# Side-chain swaps in a nanobody against a histidine kinase

The target was a histidine kinase from Alteromonadales, possibly a single domain of it.

Target sequence: MEKTVLKSSGQKSESLSPPDLTGKHILVAEDNKINQMLIKAILKSTQAALTIVENGTQAVDAVMHTHFDLILMDIHMPEMDGNEAQRQISKSHADMPVIALTANVMTEDVKGYLAQGFVAHVGKPIDMNNLYQVLARFSTSSEP

Starting nanobody, numbered sequentially rather than by an antibody scheme: EVQLVESGGGLVQAGGSLRLSCVASGISVYTTLLAWYRQPPGNERDWVATIVLDAIEYADSVKGRFTVSRDNAKNTLYLQMNSLEPEDTATYYCWDYNNDIWGQGTLVTVSS

All structures and binding outcomes here were predicted in silico, not measured.

## Round 1: L33->W

Carrying L33->W, the nanobody was predicted to bind far less readily than the starting design. Its CDR1 leucine had rested against target L38, whereas the tryptophan variant could not be placed reliably. The indole was probably too bulky for that spot.

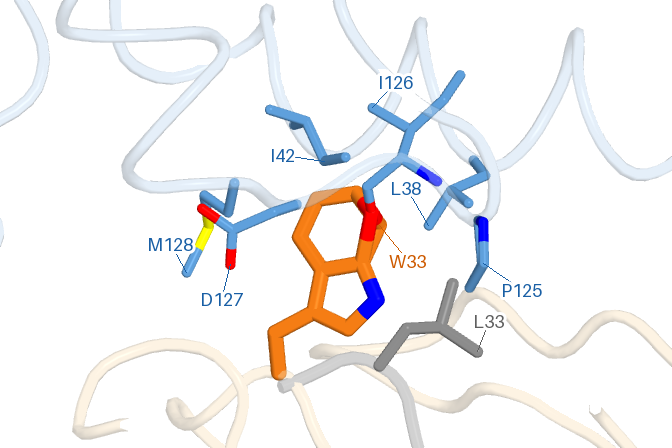
L33->W near target L38, I42 and P125 to M128, with the old side chain gray, the new one orange and target residues blue. Only one of the repeated predictions is pictured each time, with dashes for its possible hydrogen bonds; the discussion ignores those that don't recur across predictions.

## Round 2: Y97->N

Predicted binding after Y97->N was much weaker. This CDR3 tyrosine had lain against target I34, L38 and P125, hydrogen-bonding to N35 and the I126 backbone. Asparagine gave no dependable complex, presumably because it lacked both the reach and the ring.

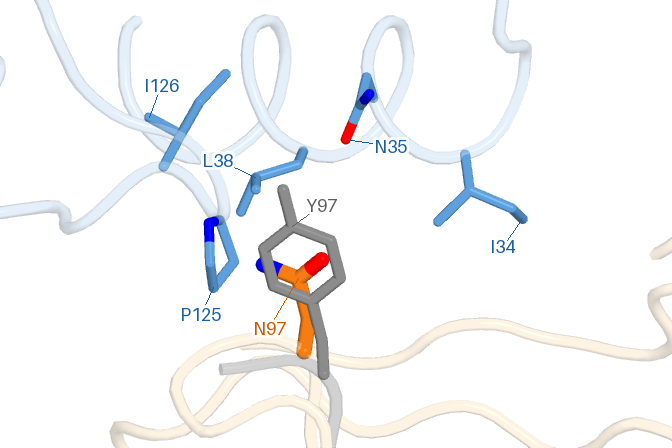
Y97->N with target I34, N35, L38, P125 and I126.

## Round 3: Y97->L

Modelled binding with Y97->L worsened sharply, and no convincing pose emerged. Leucine could offer a nonpolar surface to target I34 and L38, but its side chain could not replace the tyrosine's hydrogen bonds.

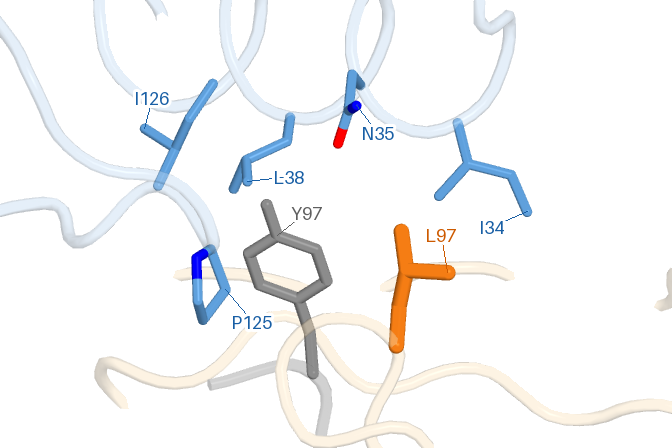
Y97->L beside target I34, N35, L38, P125 and I126.

## Round 4: L53->A

The L53->A variant, also built from the starting design, was by far the weaker predicted binder. The CDR2 leucine had leaned on target M128, and with alanine the docking became uncertain. A methyl group was likely too short to maintain that hydrophobic contact.

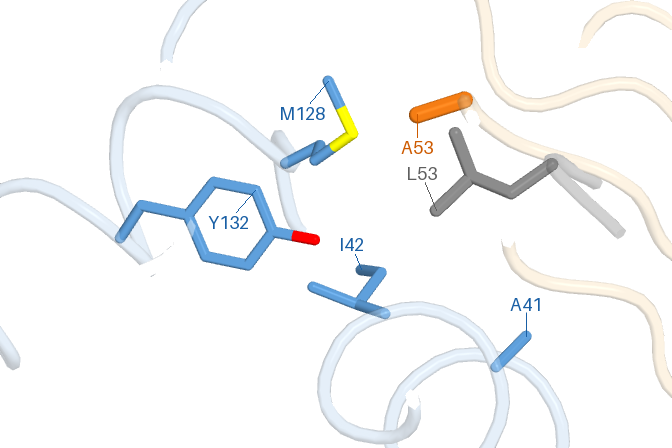
L53->A near target A41, I42, M128 and Y132.

## Round 5: Y97->I

With Y97->I, the nanobody was expected to bind much less readily. Again no reliable complex formed. A branched aliphatic chain apparently could not stand in for a flat ring that covered target I34, L38 and P125 and ended in a polar tip.

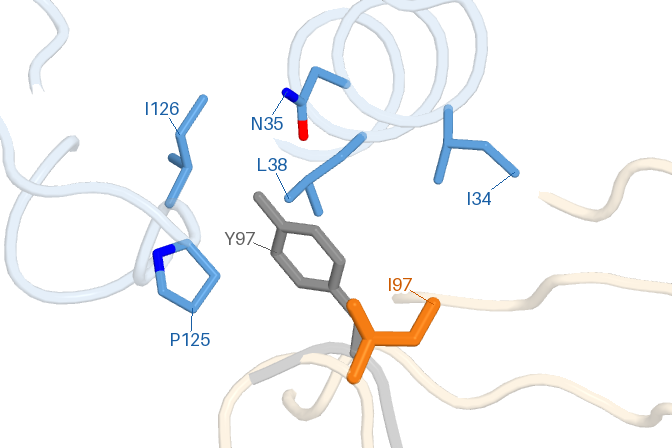
Y97->I among target I34, N35, L38, P125 and I126.

## Round 6: N98->Y

Computed binding after N98->Y was stronger. The CDR3 asparagine had only grazed target P125 and I126, while tyrosine settled against P125 and D127. Aromatic rings pair well with proline, and the broader contact with this target loop plausibly explained the gain. This variant became the working design.

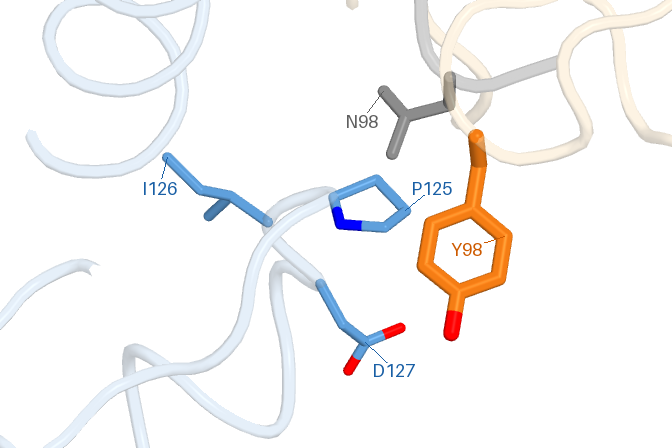
N98->Y with target P125, I126 and D127.

## Round 7: Y30->F

Predicted binding with Y30->F worsened relative to the working design. Neither ring held a steady target contact from this CDR1 position. The pose moved, bringing binder W47 onto target M37, binder Y97 against N35, and binder Y98 into a hydrogen bond with the I126 backbone. Those gains did not explain the decline, and Y30 stayed.

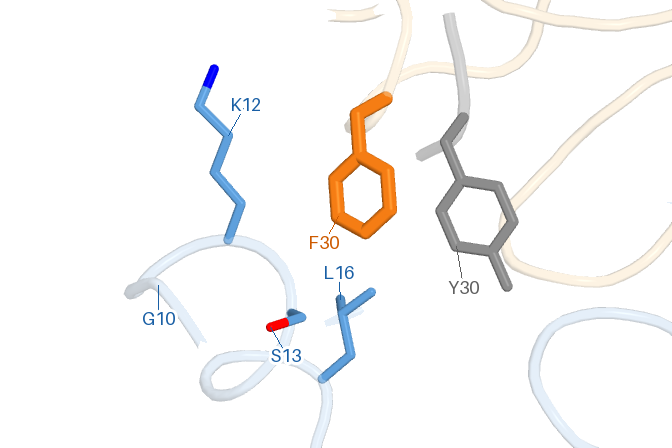
Y30->F with target G10, K12, S13 and L16.

## Round 8: L33->I

Built on the working design, L33->I was much the weaker binder in the model. Leucine by now touched both target I34 and L38, but isoleucine kept only L38, and the nanobody shifted so that its V52 met target A41. Branching nearer the backbone seemed to fit this helical surface poorly.

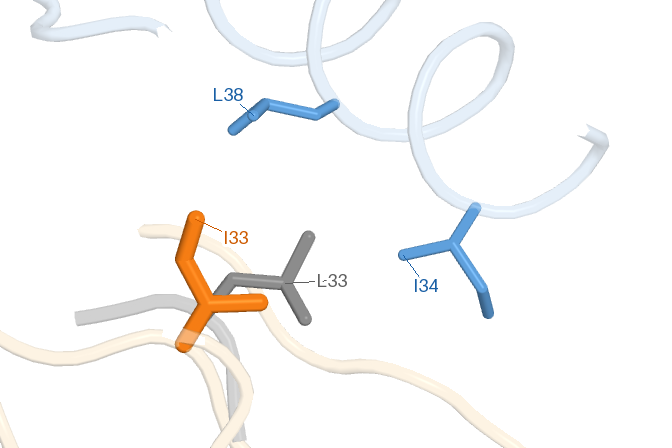
L33->I beside target I34 and L38.

## Round 9: L33->V

Given L33->V, the nanobody was predicted to bind less readily. Valine left target I34 and L38 for L6 in a rearranged pose. Binder T31 formed a backbone hydrogen bond with target K7, while binder V52 and L53 reached target A41 and L6, respectively. These contacts may have softened the loss, but leucine was retained.

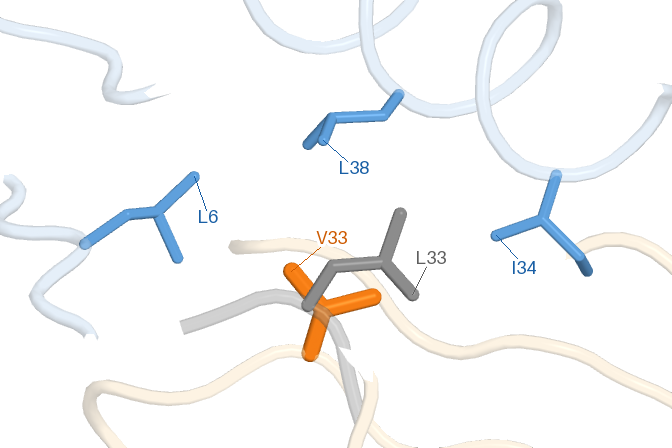
L33->V with target L6, I34 and L38.

## Round 10: Y97->F

Modelled binding after Y97->F was far weaker. In the working design, the tyrosine touched target I34, L38, P125 and I126 and still hydrogen-bonded to N35 and the I126 backbone. Removing only its hydroxyl left no trustworthy pose, which suggested that the polar tip helped anchor the interface.

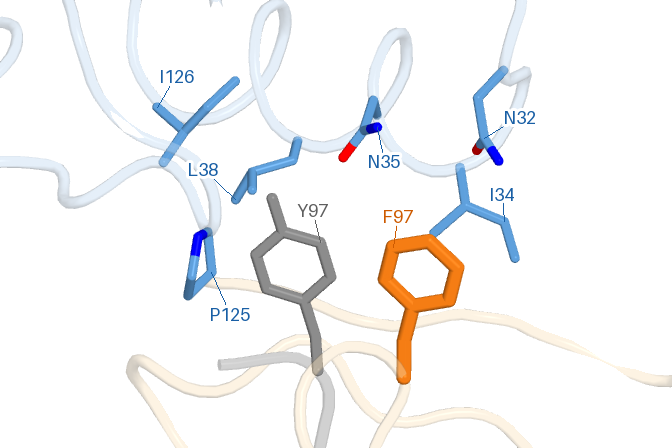
Y97->F with target N32, I34, N35, L38, P125 and I126.

## Round 11: L33->R

Expected binding with L33->R fell steeply, and the variant could not be docked with confidence. Where leucine had met target I34 and L38, arginine would have pushed a long, charged side chain into a nonpolar patch, probably at a high cost in lost hydration.

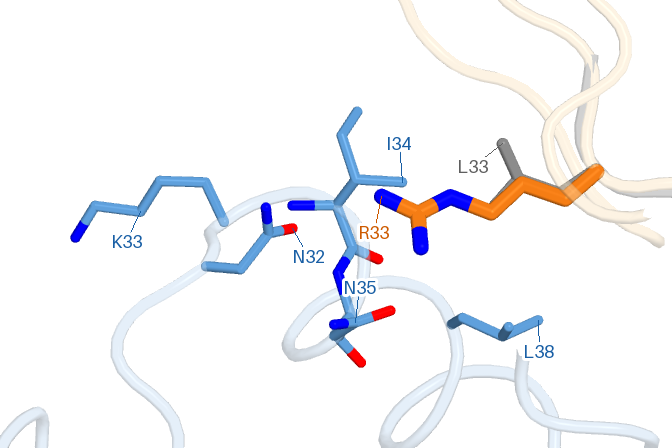
L33->R, with the variant laid onto the earlier design's pose, near target K33, I34, N35 and L38.

## Round 12: V52->L

The V52->L variant was a far weaker predicted binder than the working design. The CDR2 valine had touched target L38, whereas leucine met A41. As the pose shifted, binder W47 replaced binder T50 against target M37. One extra carbon seemed enough to upset the fit along the helix.

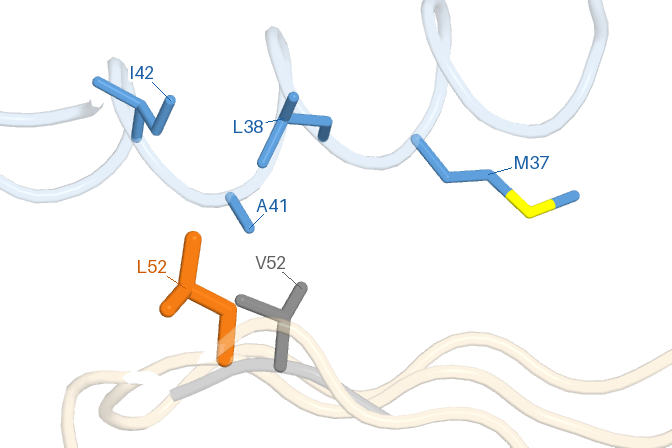
V52->L with target M37, L38, A41 and I42.

## Round 13: Y97->E

Bearing Y97->E, the nanobody was computed to bind far less readily, with no credible pose. Glutamate would have placed a charge beside target I34, L38 and P125. Its carboxylate could accept hydrogen bonds but, unlike the tyrosine hydroxyl, could not donate one.

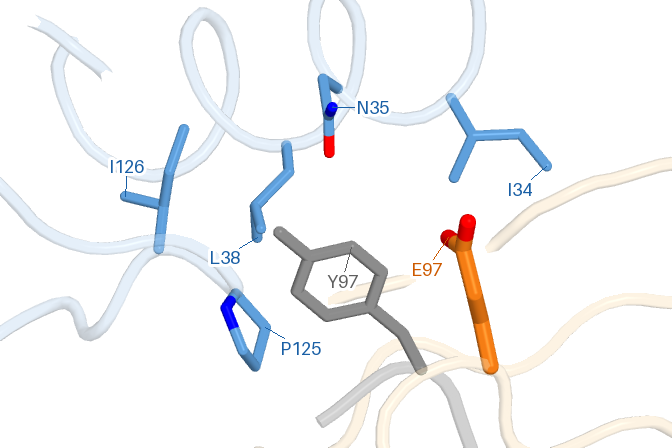
Y97->E near target I34, N35, L38, P125 and I126.

## Round 14: L33->F

Predicted binding after L33->F was much weaker. Phenylalanine kept both target I34 and L38, but the nanobody moved around it. Binder V52 traded target L38 for A41, binder W47 gained M37, and binder Y98 lost P125. The larger ring apparently preserved its own contacts at the expense of others.

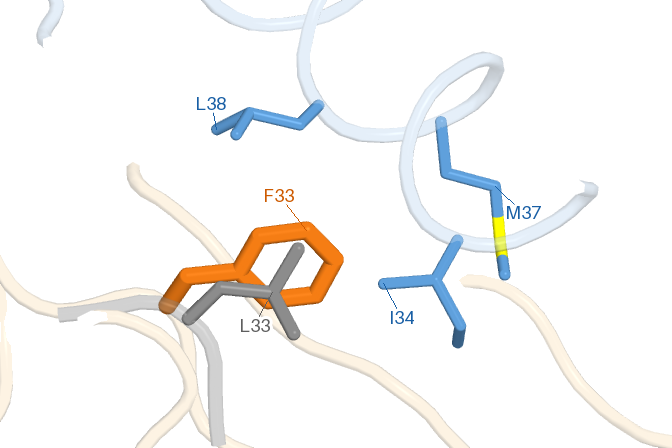
L33->F beside target I34, M37 and L38.

## Round 15: S28->D

Computed binding with S28->D improved. The CDR1 serine had made no lasting target contact. In an adjusted pose, aspartate lay against target Q11 and formed a backbone-to-backbone hydrogen bond with G10. Since that bond used no side-chain atoms, aspartate may have helped by positioning the loop. The swap joined N98->Y in the working design.

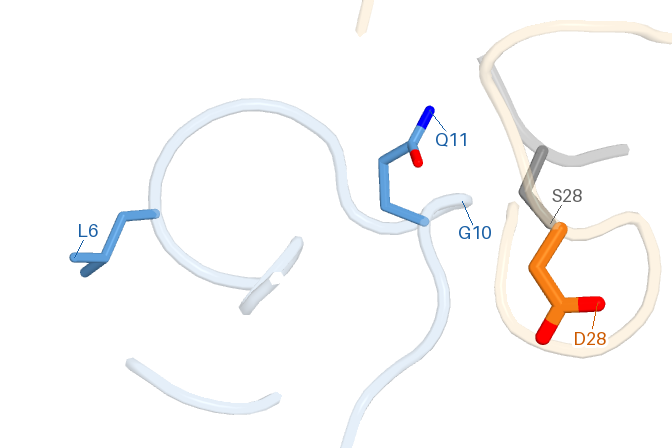
S28->D with target L6, G10 and Q11.

## Round 16: L53->K

Made from the updated working design, L53->K was predicted to be much the weaker binder. Leucine had bridged target A41 and M128. Lysine kept M128 and hydrogen-bonded to the target L16 backbone, but the pose changed. Binder Y97 gained target I126, yet both it and binder L33 lost I34, and binder V52 lost L38. The new bond seemed poor compensation for that hydrophobic packing.

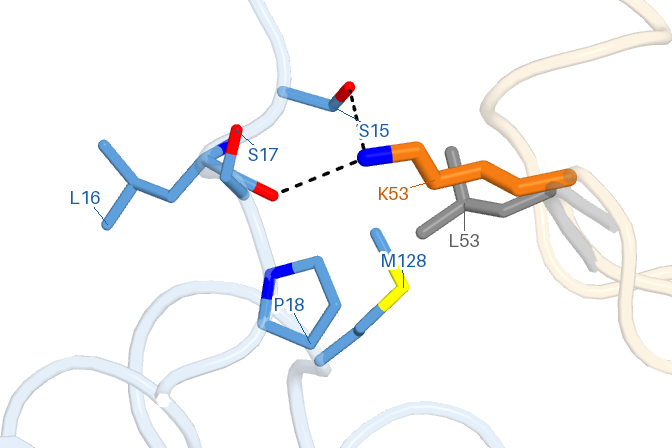
L53->K, with the old binder laid onto the new pose, near target S15 to P18 and M128.

## Round 17: E57->L

With E57->L, the nanobody was expected to bind far less readily. Both side chains touched target M37 from CDR2, although the pose shifted, so the contacts did not explain the drop. The glutamate's charge may have complemented nearby target K33 and K40, but no salt bridge was seen.

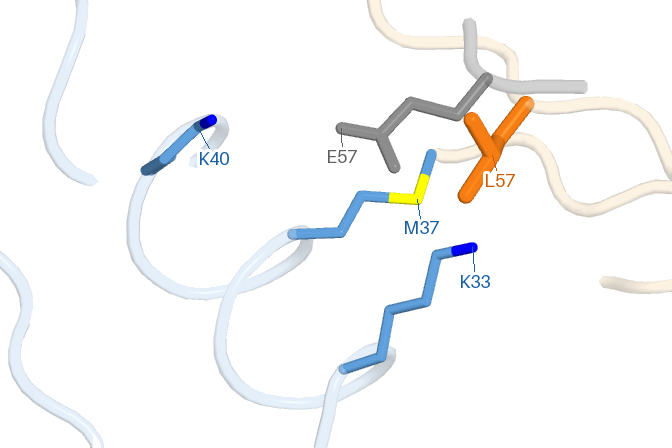
E57->L with target K33, M37 and K40.

## Round 18: T32->A

Modelled binding after T32->A was far weaker. The CDR1 threonine had just brushed target G10, and alanine made no steady contact. Binder Y98 lost target D127 while gaining a hydrogen bond to the I126 backbone. These changes seemed small for such a drop, so threonine may have supported the loop's shape.

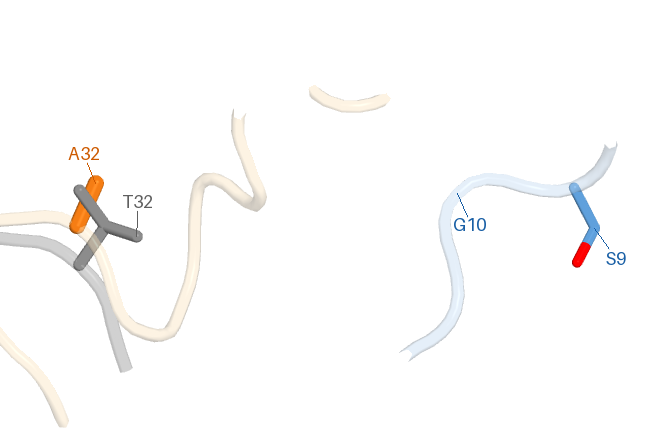
T32->A near target S9 and G10.

## The resulting design

The best design carried S28->D/N98->Y and was predicted to bind far better than the start, with moderate confidence in its interface.

Final sequence: EVQLVESGGGLVQAGGSLRLSCVASGIDVYTTLLAWYRQPPGNERDWVATIVLDAIEYADSVKGRFTVSRDNAKNTLYLQMNSLEPEDTATYYCWDYYNDIWGQGTLVTVSS

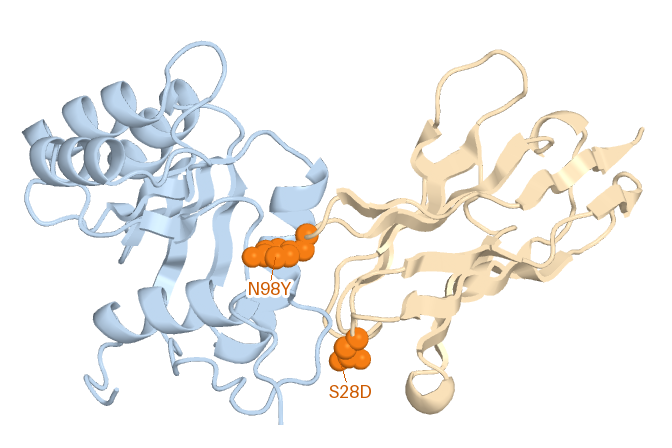
The final complex, with the target pale blue, the binder pale orange and the side chains that differ from the start as orange spheres.

## What this target wants from a binder

The predictions favored a close fit to the target's helical patch of I34, M37, L38 and A41, together with nearby M128. On the binder, that meant leucine at 33, valine at 52 and leucine at 53, supported by T50 and E57 against target M37 and W95 against target I34.

Binder position 97 called for tyrosine, apparently for both its ring and its hydrogen bonding to target N35 and the I126 backbone. The gains came along the target's loops. Binder Y98 ultimately touched target S8 and P125 to D127, with binder N99 hydrogen-bonded to S8, while binder D28 met target G10 and Q11.

The predictions argued against replacing binder Y97, resizing or rebranching L33, enlarging V52, shortening L53, or putting positive charge at 33 or 53. They also favored keeping binder Y30, T32 and E57, whose direct contacts understated their apparent importance.